Researcher: This site on ATP synthase F1 subunit epsilon has hydrophobic strand residues lying among charged side chains and loops. A binder has to cover that greasy surface while accommodating the polar groups around it.

The target is: MFLEIVTPEKTLYSKEIKYVKVPGSDGQFGVLKDHAPIISTLEKGQIKVVEIDDTEELFDVKGGVIEILKNNIIILLKL

The starting nanobody is: EVQVVESGGGLVQPGGSLRLSCAASGFSISGDNVWLGWYRQAPGNQHERVAIIFSSGQALYPDSVKGRFTISRDNAKNTGYLQMNSLKSEDTAVYYCAALDLEGEIQQYWGQGTQVTVSS

Backbone model:
């Protein structure tokens, strides 16, 4: 699966990964009725990324949104 | 009252061009934490992101449309655009505009979609 983490100004991360864990989003998501992708909100906290080689990366964030489409994940961070 | 509305879809021959518009109302697309994007869904397929434009004006595209599609915006008209060139039959889909406002409480605005059909 491929992960991109971006701010409104630039890309911070763009790699193939095993998985990603994101801070808080319990019960929050973009509800789609056949027409738009699922987007969930992120709270302030820490993103943990585990890469293909089991390397771990951590990002401290103020919040944002996550979009998951098939094998592609994009995280849009707020400034 | 707060919404985005797509227009410009239609029937076009392979190799042709179309320009989609995304008119925003009730909010400004010019904000520092505002993202505009275009998504599409063909019958029987999942949604695909085909373009996203940063507030800086920089854009991202998947390989499937890179070099053929261009996302842009006109802040004075509060409108985003998707220029689609060299269209192929596999570009046939319903195209959706999305705006994400990350300032303060996060807001997302989705259009109802506009049909693009590429067929001889």
């Amino acid at each position: 699966m491929f992960l991109e983490i971006v701010t409104p100004e630039k890309t911070l991360y763009s790699k193939e990964i095993k998985y990603v864990k994101v801070p808080g989003s319990d019960g929050q998501f973009g509800v789609l009725k056949d027409h738009a992708p699922i987007i969930s909100t992120l709270e302030k906290g820490q993103i943990k990324v585990v890469e293909i080689d089991d390397t771990e990366e951590l990002f401290d964030v103020k919040g944002g949104v996550i979009e998951i489409l098939k094998n592609n994940i994009i995280i849009l961070l707020k400034l | 009252e707060v919404q985005v509305v797509e227009s410009g879809g239609g029937l076009v021959q392979p190799g042709g061009s179309l320009r989609l518009s995304c008119a925003a109302s009730g909010f400004s697309i010019s904000g520092d934490n505002v993202w505009l994007g275009w998504y599409r869904q063909a019958p029987g397929n999942q949604h695909e992101r085909v373009a996203i434009i940063f507030s800086s004006g920089q854009a991202l595209y998947p390989d499937s449309v890179k070099g053929r599609f261009t996302i842009s915006r006109d802040n004075a008209k509060n409108t985003g655009y998707l220029q689609m060139n060299s269209l192929k039959s596999e570009d046939t889909a319903v195209y959706y505009c999305a705006a994400l406002d990350l300032e303060g409480e996060i807001q997302q605005y989705w259009g109802q979609g506009t049909q693009v059909t590429v067929s001889s």

Modeller: The structures and binding effects here are computed, not measured, and may be mistaken. Numbering is sequential along each chain and follows no antibody scheme. All three CDRs and part of the framework meet the target, around its V6, V65 and L76.

Researcher: Does the nanobody bind the target better with W35F, in CDR1?

Modeller: Yes, it is predicted to bind better. Phenylalanine rests against target V6, T7, P8 and L76, just as tryptophan does. Elsewhere, binder Q58 gains a hydrogen bond to target T11, and the backbone of binder L102 gains one to target K78. The smaller ring may let its neighbours settle while still covering the hydrophobic patch. This candidate becomes the current lead.

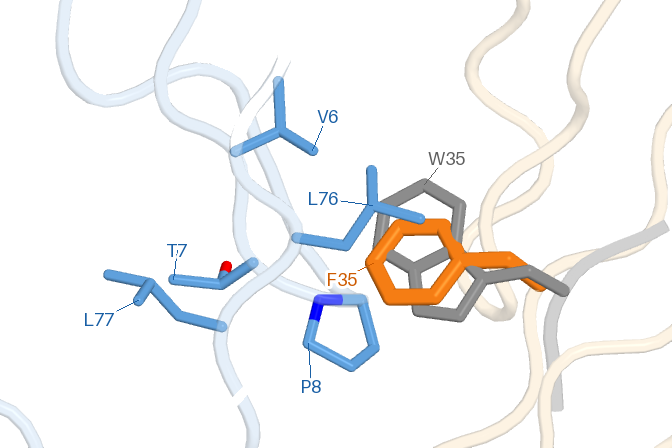
W35F beside target V6, T7, P8 and L76, with the old side chain gray, the new one orange and target residues blue. Each close-up shows one of several predicted models, with close polar atoms joined by dashes; the text goes by what most predictions agree on, which may be fewer bonds.

Researcher: What does adding N33Q, also in CDR1, do to affinity?

Modeller: It raises predicted affinity. Both amides hydrogen-bond to the backbone of target L79, but asparagine leans on target K78, whereas glutamine lies against P8 and L79. The extra methylene probably improves packing while preserving the bond, though contacts also come and go elsewhere. The current lead now carries W35F/N33Q.

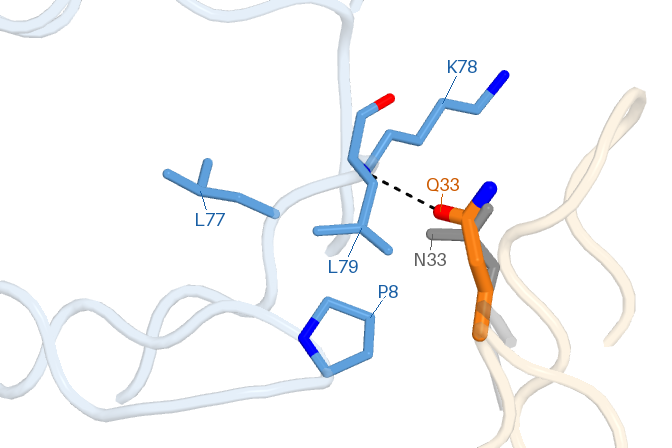
N33Q with target P8, K78 and L79.

Researcher: Would L102D, in CDR3, help or hurt the interaction?

Modeller: It is predicted to hurt badly. Leucine sits against target L76, L77 and K78. With aspartate, the nanobody cannot be placed reliably, so its new contacts are unknown. A likely cause is the cost of stripping water from a carboxylate in a largely nonpolar spot, even with a lysine nearby. The edit is dropped.

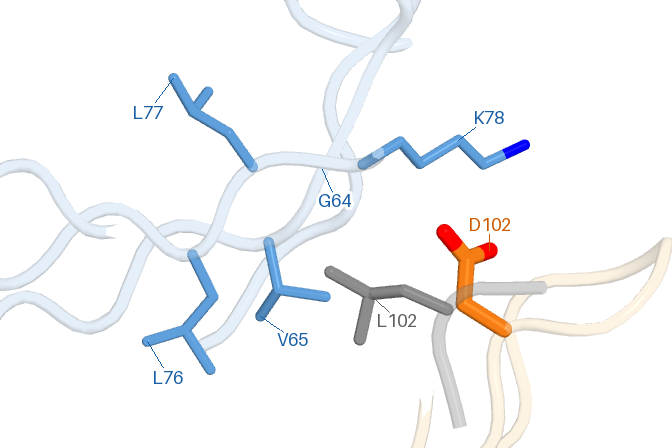
L102D laid onto the earlier design's pose, near target V65, L76, L77 and K78.

Researcher: Is binding better with S55L, in CDR2?

Modeller: No, it is predicted to be far worse. Serine holds the backbone of target P8 through both its own backbone and its hydroxyl. Leucine keeps the backbone bond and touches P8, but has no hydroxyl, and neighbouring binder S56 loses its backbone bond to P8. Nonpolar bulk seems a poor trade for hydrogen bonding to this loop, so serine stays.

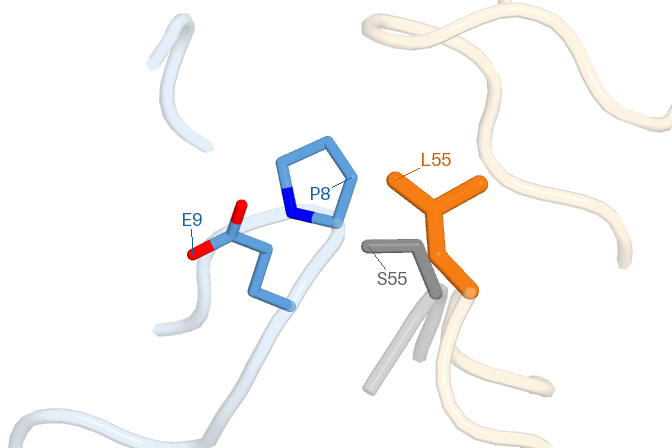
S55L next to target P8 and E9.

Researcher: What does S56I, one position along, do to affinity?

Modeller: It lowers the modelled affinity. Serine hydrogen-bonds to the backbone of target P8 and E9 and rests against E9. Isoleucine still touches E9, but the bonds disappear. It lacks a hydroxyl, and its branching may also shift the binder's backbone out of line. The current lead is unchanged.

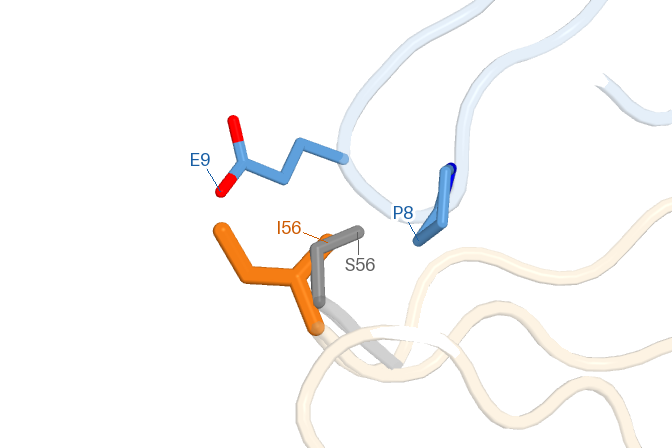
S56I next to target P8 and E9.

Researcher: Would S55G help or hurt?

Modeller: It is expected to hurt. Glycine preserves the backbone bond to target P8 but loses the one made by serine's side chain. Since glycine and leucine both fall behind, the hydroxyl probably matters, with leucine's bulk perhaps adding a further penalty. The current lead keeps S55.

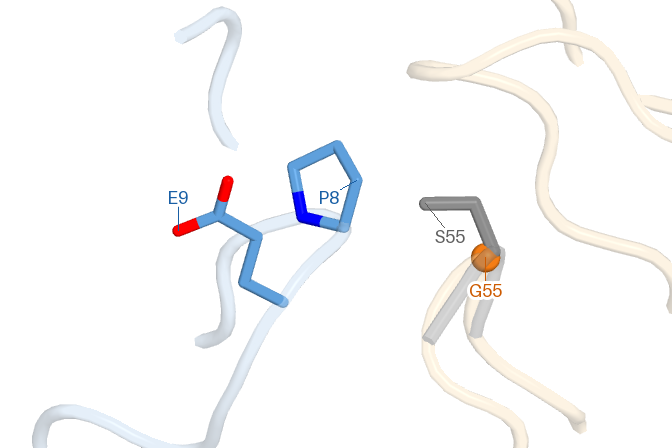
S55G with target P8 and E9.

Researcher: Does the nanobody bind better with I106V, in CDR3?

Modeller: No, predicted binding is about the same. Isoleucine contacts target T41, G64, V65 and K78, while the shorter valine reaches only T41 and V65. A somewhat smaller hydrophobic side chain apparently does enough here. The current lead retains isoleucine.

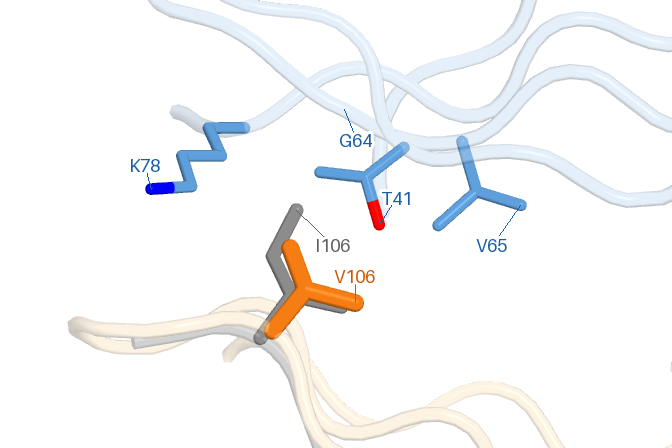
I106V among target T41, G64, V65 and K78.

Researcher: How does F54Q, in CDR2, affect affinity?

Modeller: It lowers computed affinity. Phenylalanine lies across target V6, P8 and K10. Glutamine still touches P8 and K10 and adds hydrogen bonds to the backbone of T7 and K10, but gives up V6. Binder Q58 also loses its bond to target T11. The new polar contacts seem not to repay the lost ring packing, and F54 stays.

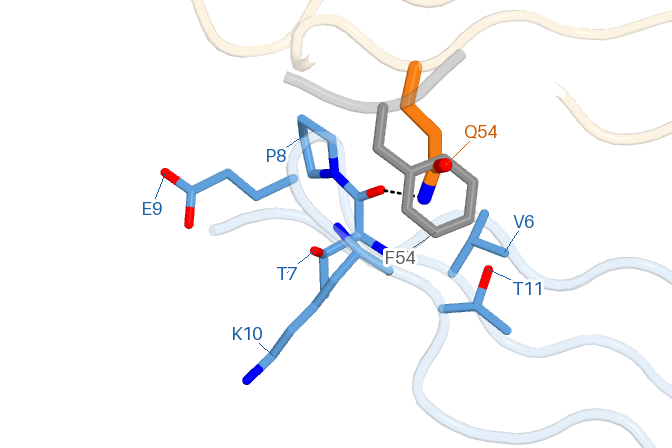
F54Q along the target stretch from V6 to T11.

Researcher: Would Q33Y help or hurt the interaction?

Modeller: It would hurt greatly, by the prediction. Tyrosine touches target P8 and L79 as glutamine does, but the hydrogen bond to the L79 backbone is gone. Both asparagine and glutamine make that bond, which suggests that packing alone is insufficient here. The edit is not kept.

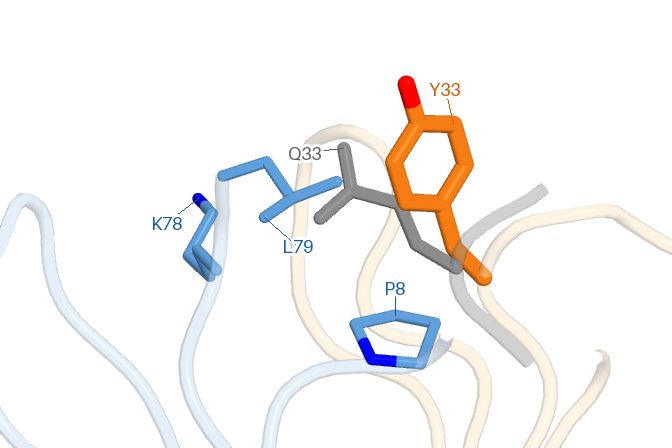
Q33Y with target P8, K78 and L79.

Researcher: Is binding better with L60F, in CDR2?

Modeller: No, it is modelled as far worse. Leucine only grazes target E4, V6, T11 and I74. Phenylalanine presses against E4 and V6, while binder F54 loses contact with target K10, and binder S55 and S56 lose hydrogen bonds to target P8 and E9, respectively. The ring may be too large to fit without disturbing its neighbours. Leucine stays.

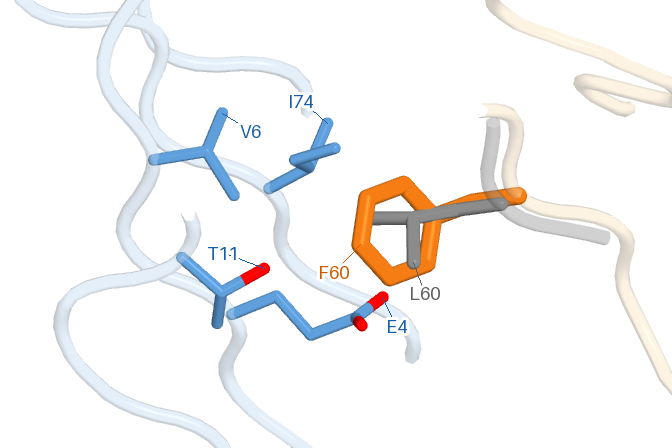
L60F facing target E4, V6, T11 and I74.

Researcher: What does G104R, in CDR3, do to affinity?

Modeller: It lowers predicted affinity. Either residue bonds to target K78 through its backbone, and arginine's side chain adds no contact. Binder L100 loses touch with target V65, and binder L102 with target L77. Glycine may permit a loop shape that arginine strains, or a positive charge may be unwelcome near the lysine. The current lead stands.

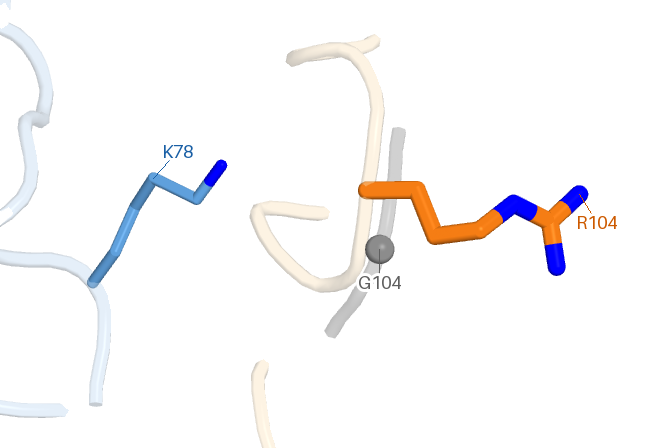
G104R beside target K78.

Researcher: Would I106D help or hurt?

Modeller: It is predicted to hurt severely. Where isoleucine covers target T41, G64, V65 and K78, aspartate finds no lasting contact. Binder L100 and L102 shift their packing, and binder G104 loses its bond to target K78. Given that valine is tolerated, hydrophobic character appears to matter more here than exact size. The edit is dropped.

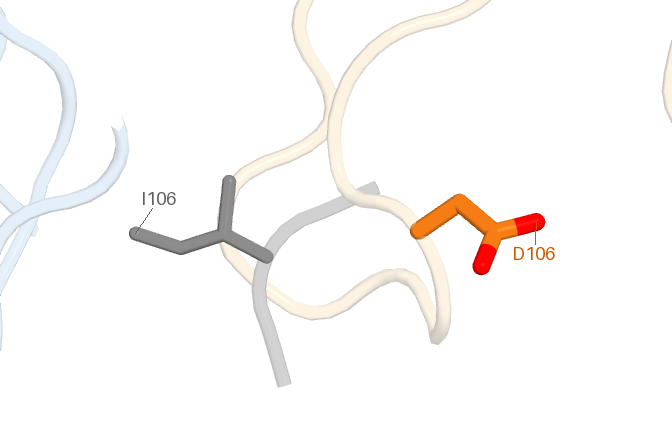
I106D with the old binder laid onto the new pose and no target residue close enough to be drawn.

Researcher: Does the nanobody bind better with L100Y, in CDR3?

Modeller: Yes, predicted binding is better. Leucine touches only target V65. Tyrosine spans target I39, V65, E67 and L76 and hydrogen-bonds to E67. It seems to suit this mixed surface, with a ring for the hydrophobic strands and a hydroxyl for the carboxylate beside them. The current lead becomes W35F/N33Q/L100Y.

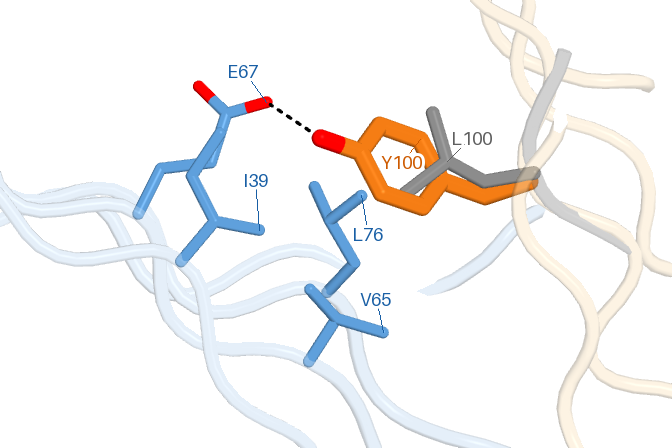
L100Y with target I39, V65, E67 and L76.

Researcher: With that tyrosine in place, what does L60F do to affinity?

Modeller: It sharply lowers computed affinity again. Leucine's glancing contacts with target E4, V6, T11 and I74 all become firmer with phenylalanine, while binder I52 loses its contact with target I74. These contacts alone do not explain so large a drop. Both L60F candidates disturb other CDR2 residues, however, so crowding is plausible. The current lead keeps leucine.

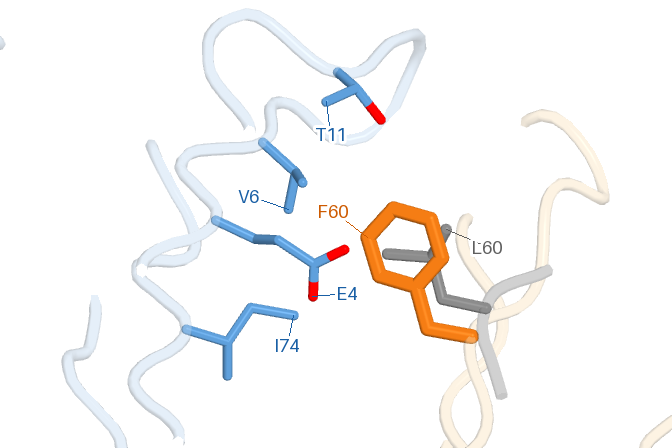
L60F near target E4, V6, T11 and I74.

Researcher: Would Q33I help or hurt the interaction?

Modeller: It is expected to hurt a great deal. Isoleucine retains contact with target P8 but neither touches L79 nor bonds to its backbone, and binder Y100 slips off target I39. As with tyrosine at position 33, the missing amide hydrogen bond is the likely cause. Glutamine stays.

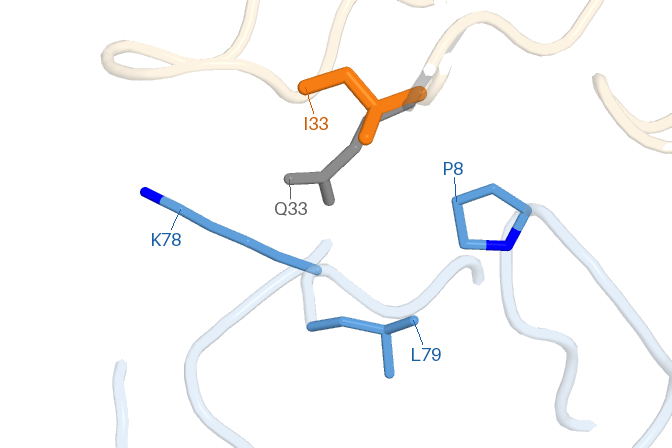
Q33I with target P8, K78 and L79.

Researcher: Is binding better with F54W?

Modeller: No, it is predicted to be worse. Tryptophan keeps phenylalanine's contacts with target V6 and P8 and bonds to the T7 backbone, but loses K10. Binder S55, S56 and Q58 lose hydrogen bonds to target P8, E9 and T11, respectively. The larger ring probably displaces the rest of CDR2, and the edit is not kept.

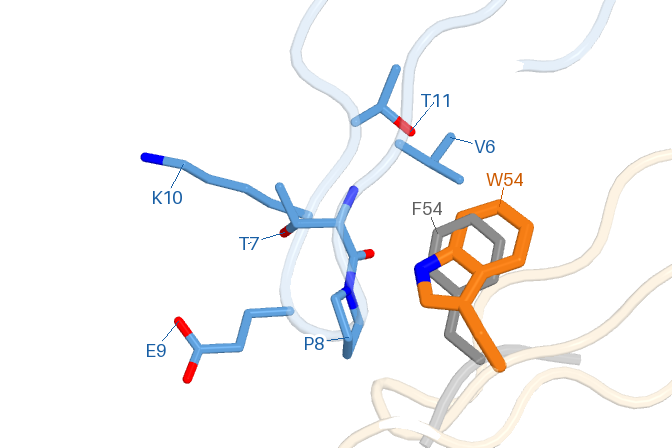
F54W along the target stretch from V6 to T11.

Researcher: Which candidate is best overall?

Modeller: The one carrying W35F/N33Q/L100Y. It is predicted to bind far better than the starting nanobody, and its interface is modelled with confidence.

Its sequence is: EVQVVESGGGLVQPGGSLRLSCAASGFSISGDQVFLGWYRQAPGNQHERVAIIFSSGQALYPDSVKGRFTISRDNAKNTGYLQMNSLKSEDTAVYYCAAYDLEGEIQQYWGQGTQVTVSS

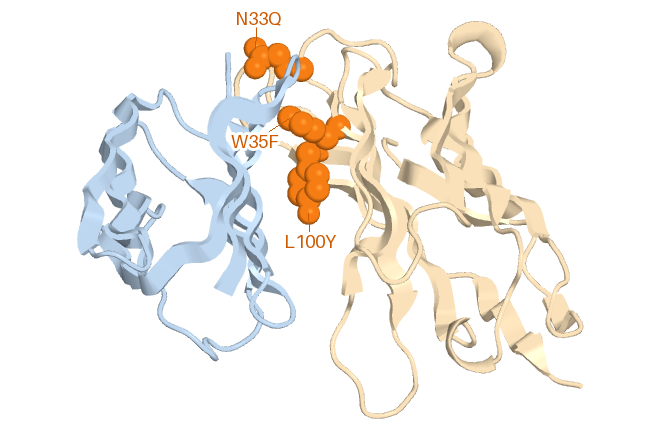
The whole final complex, with the target pale blue, the binder pale orange and the side chains changed by W35F/N33Q/L100Y as orange spheres.

Researcher: What does this target want from a binder?

Modeller: The predictions favor well-sized hydrophobic side chains over the strands, with hydrogen bonds around them. Phenylalanines at binder positions 35 and 54 cover target V6 and P8, and both fare better than tryptophan. Tyrosine at 100 joins the hydrophobic surface to target E67. Leucine at 102 and isoleucine or valine at 106 complete the CDR3 packing.

At the edges, they favor glutamine at binder position 33 for the backbone of target L79, serines at 55 and 56 for the backbone of target P8 and E9, and glycine at 104 beside target K78. In the framework, binder Y39 and R49 engage target E67, and binder E48 pairs with target K70, though no edit tests these.

The predictions argue against aspartate at binder positions 102 and 106, phenylalanine at 60, arginine at 104, glutamine at 54, and replacements that give up the side-chain hydrogen bonds at 33, 55 or 56. They favor added bulk where it reaches more of the target and leaves neighbouring contacts intact.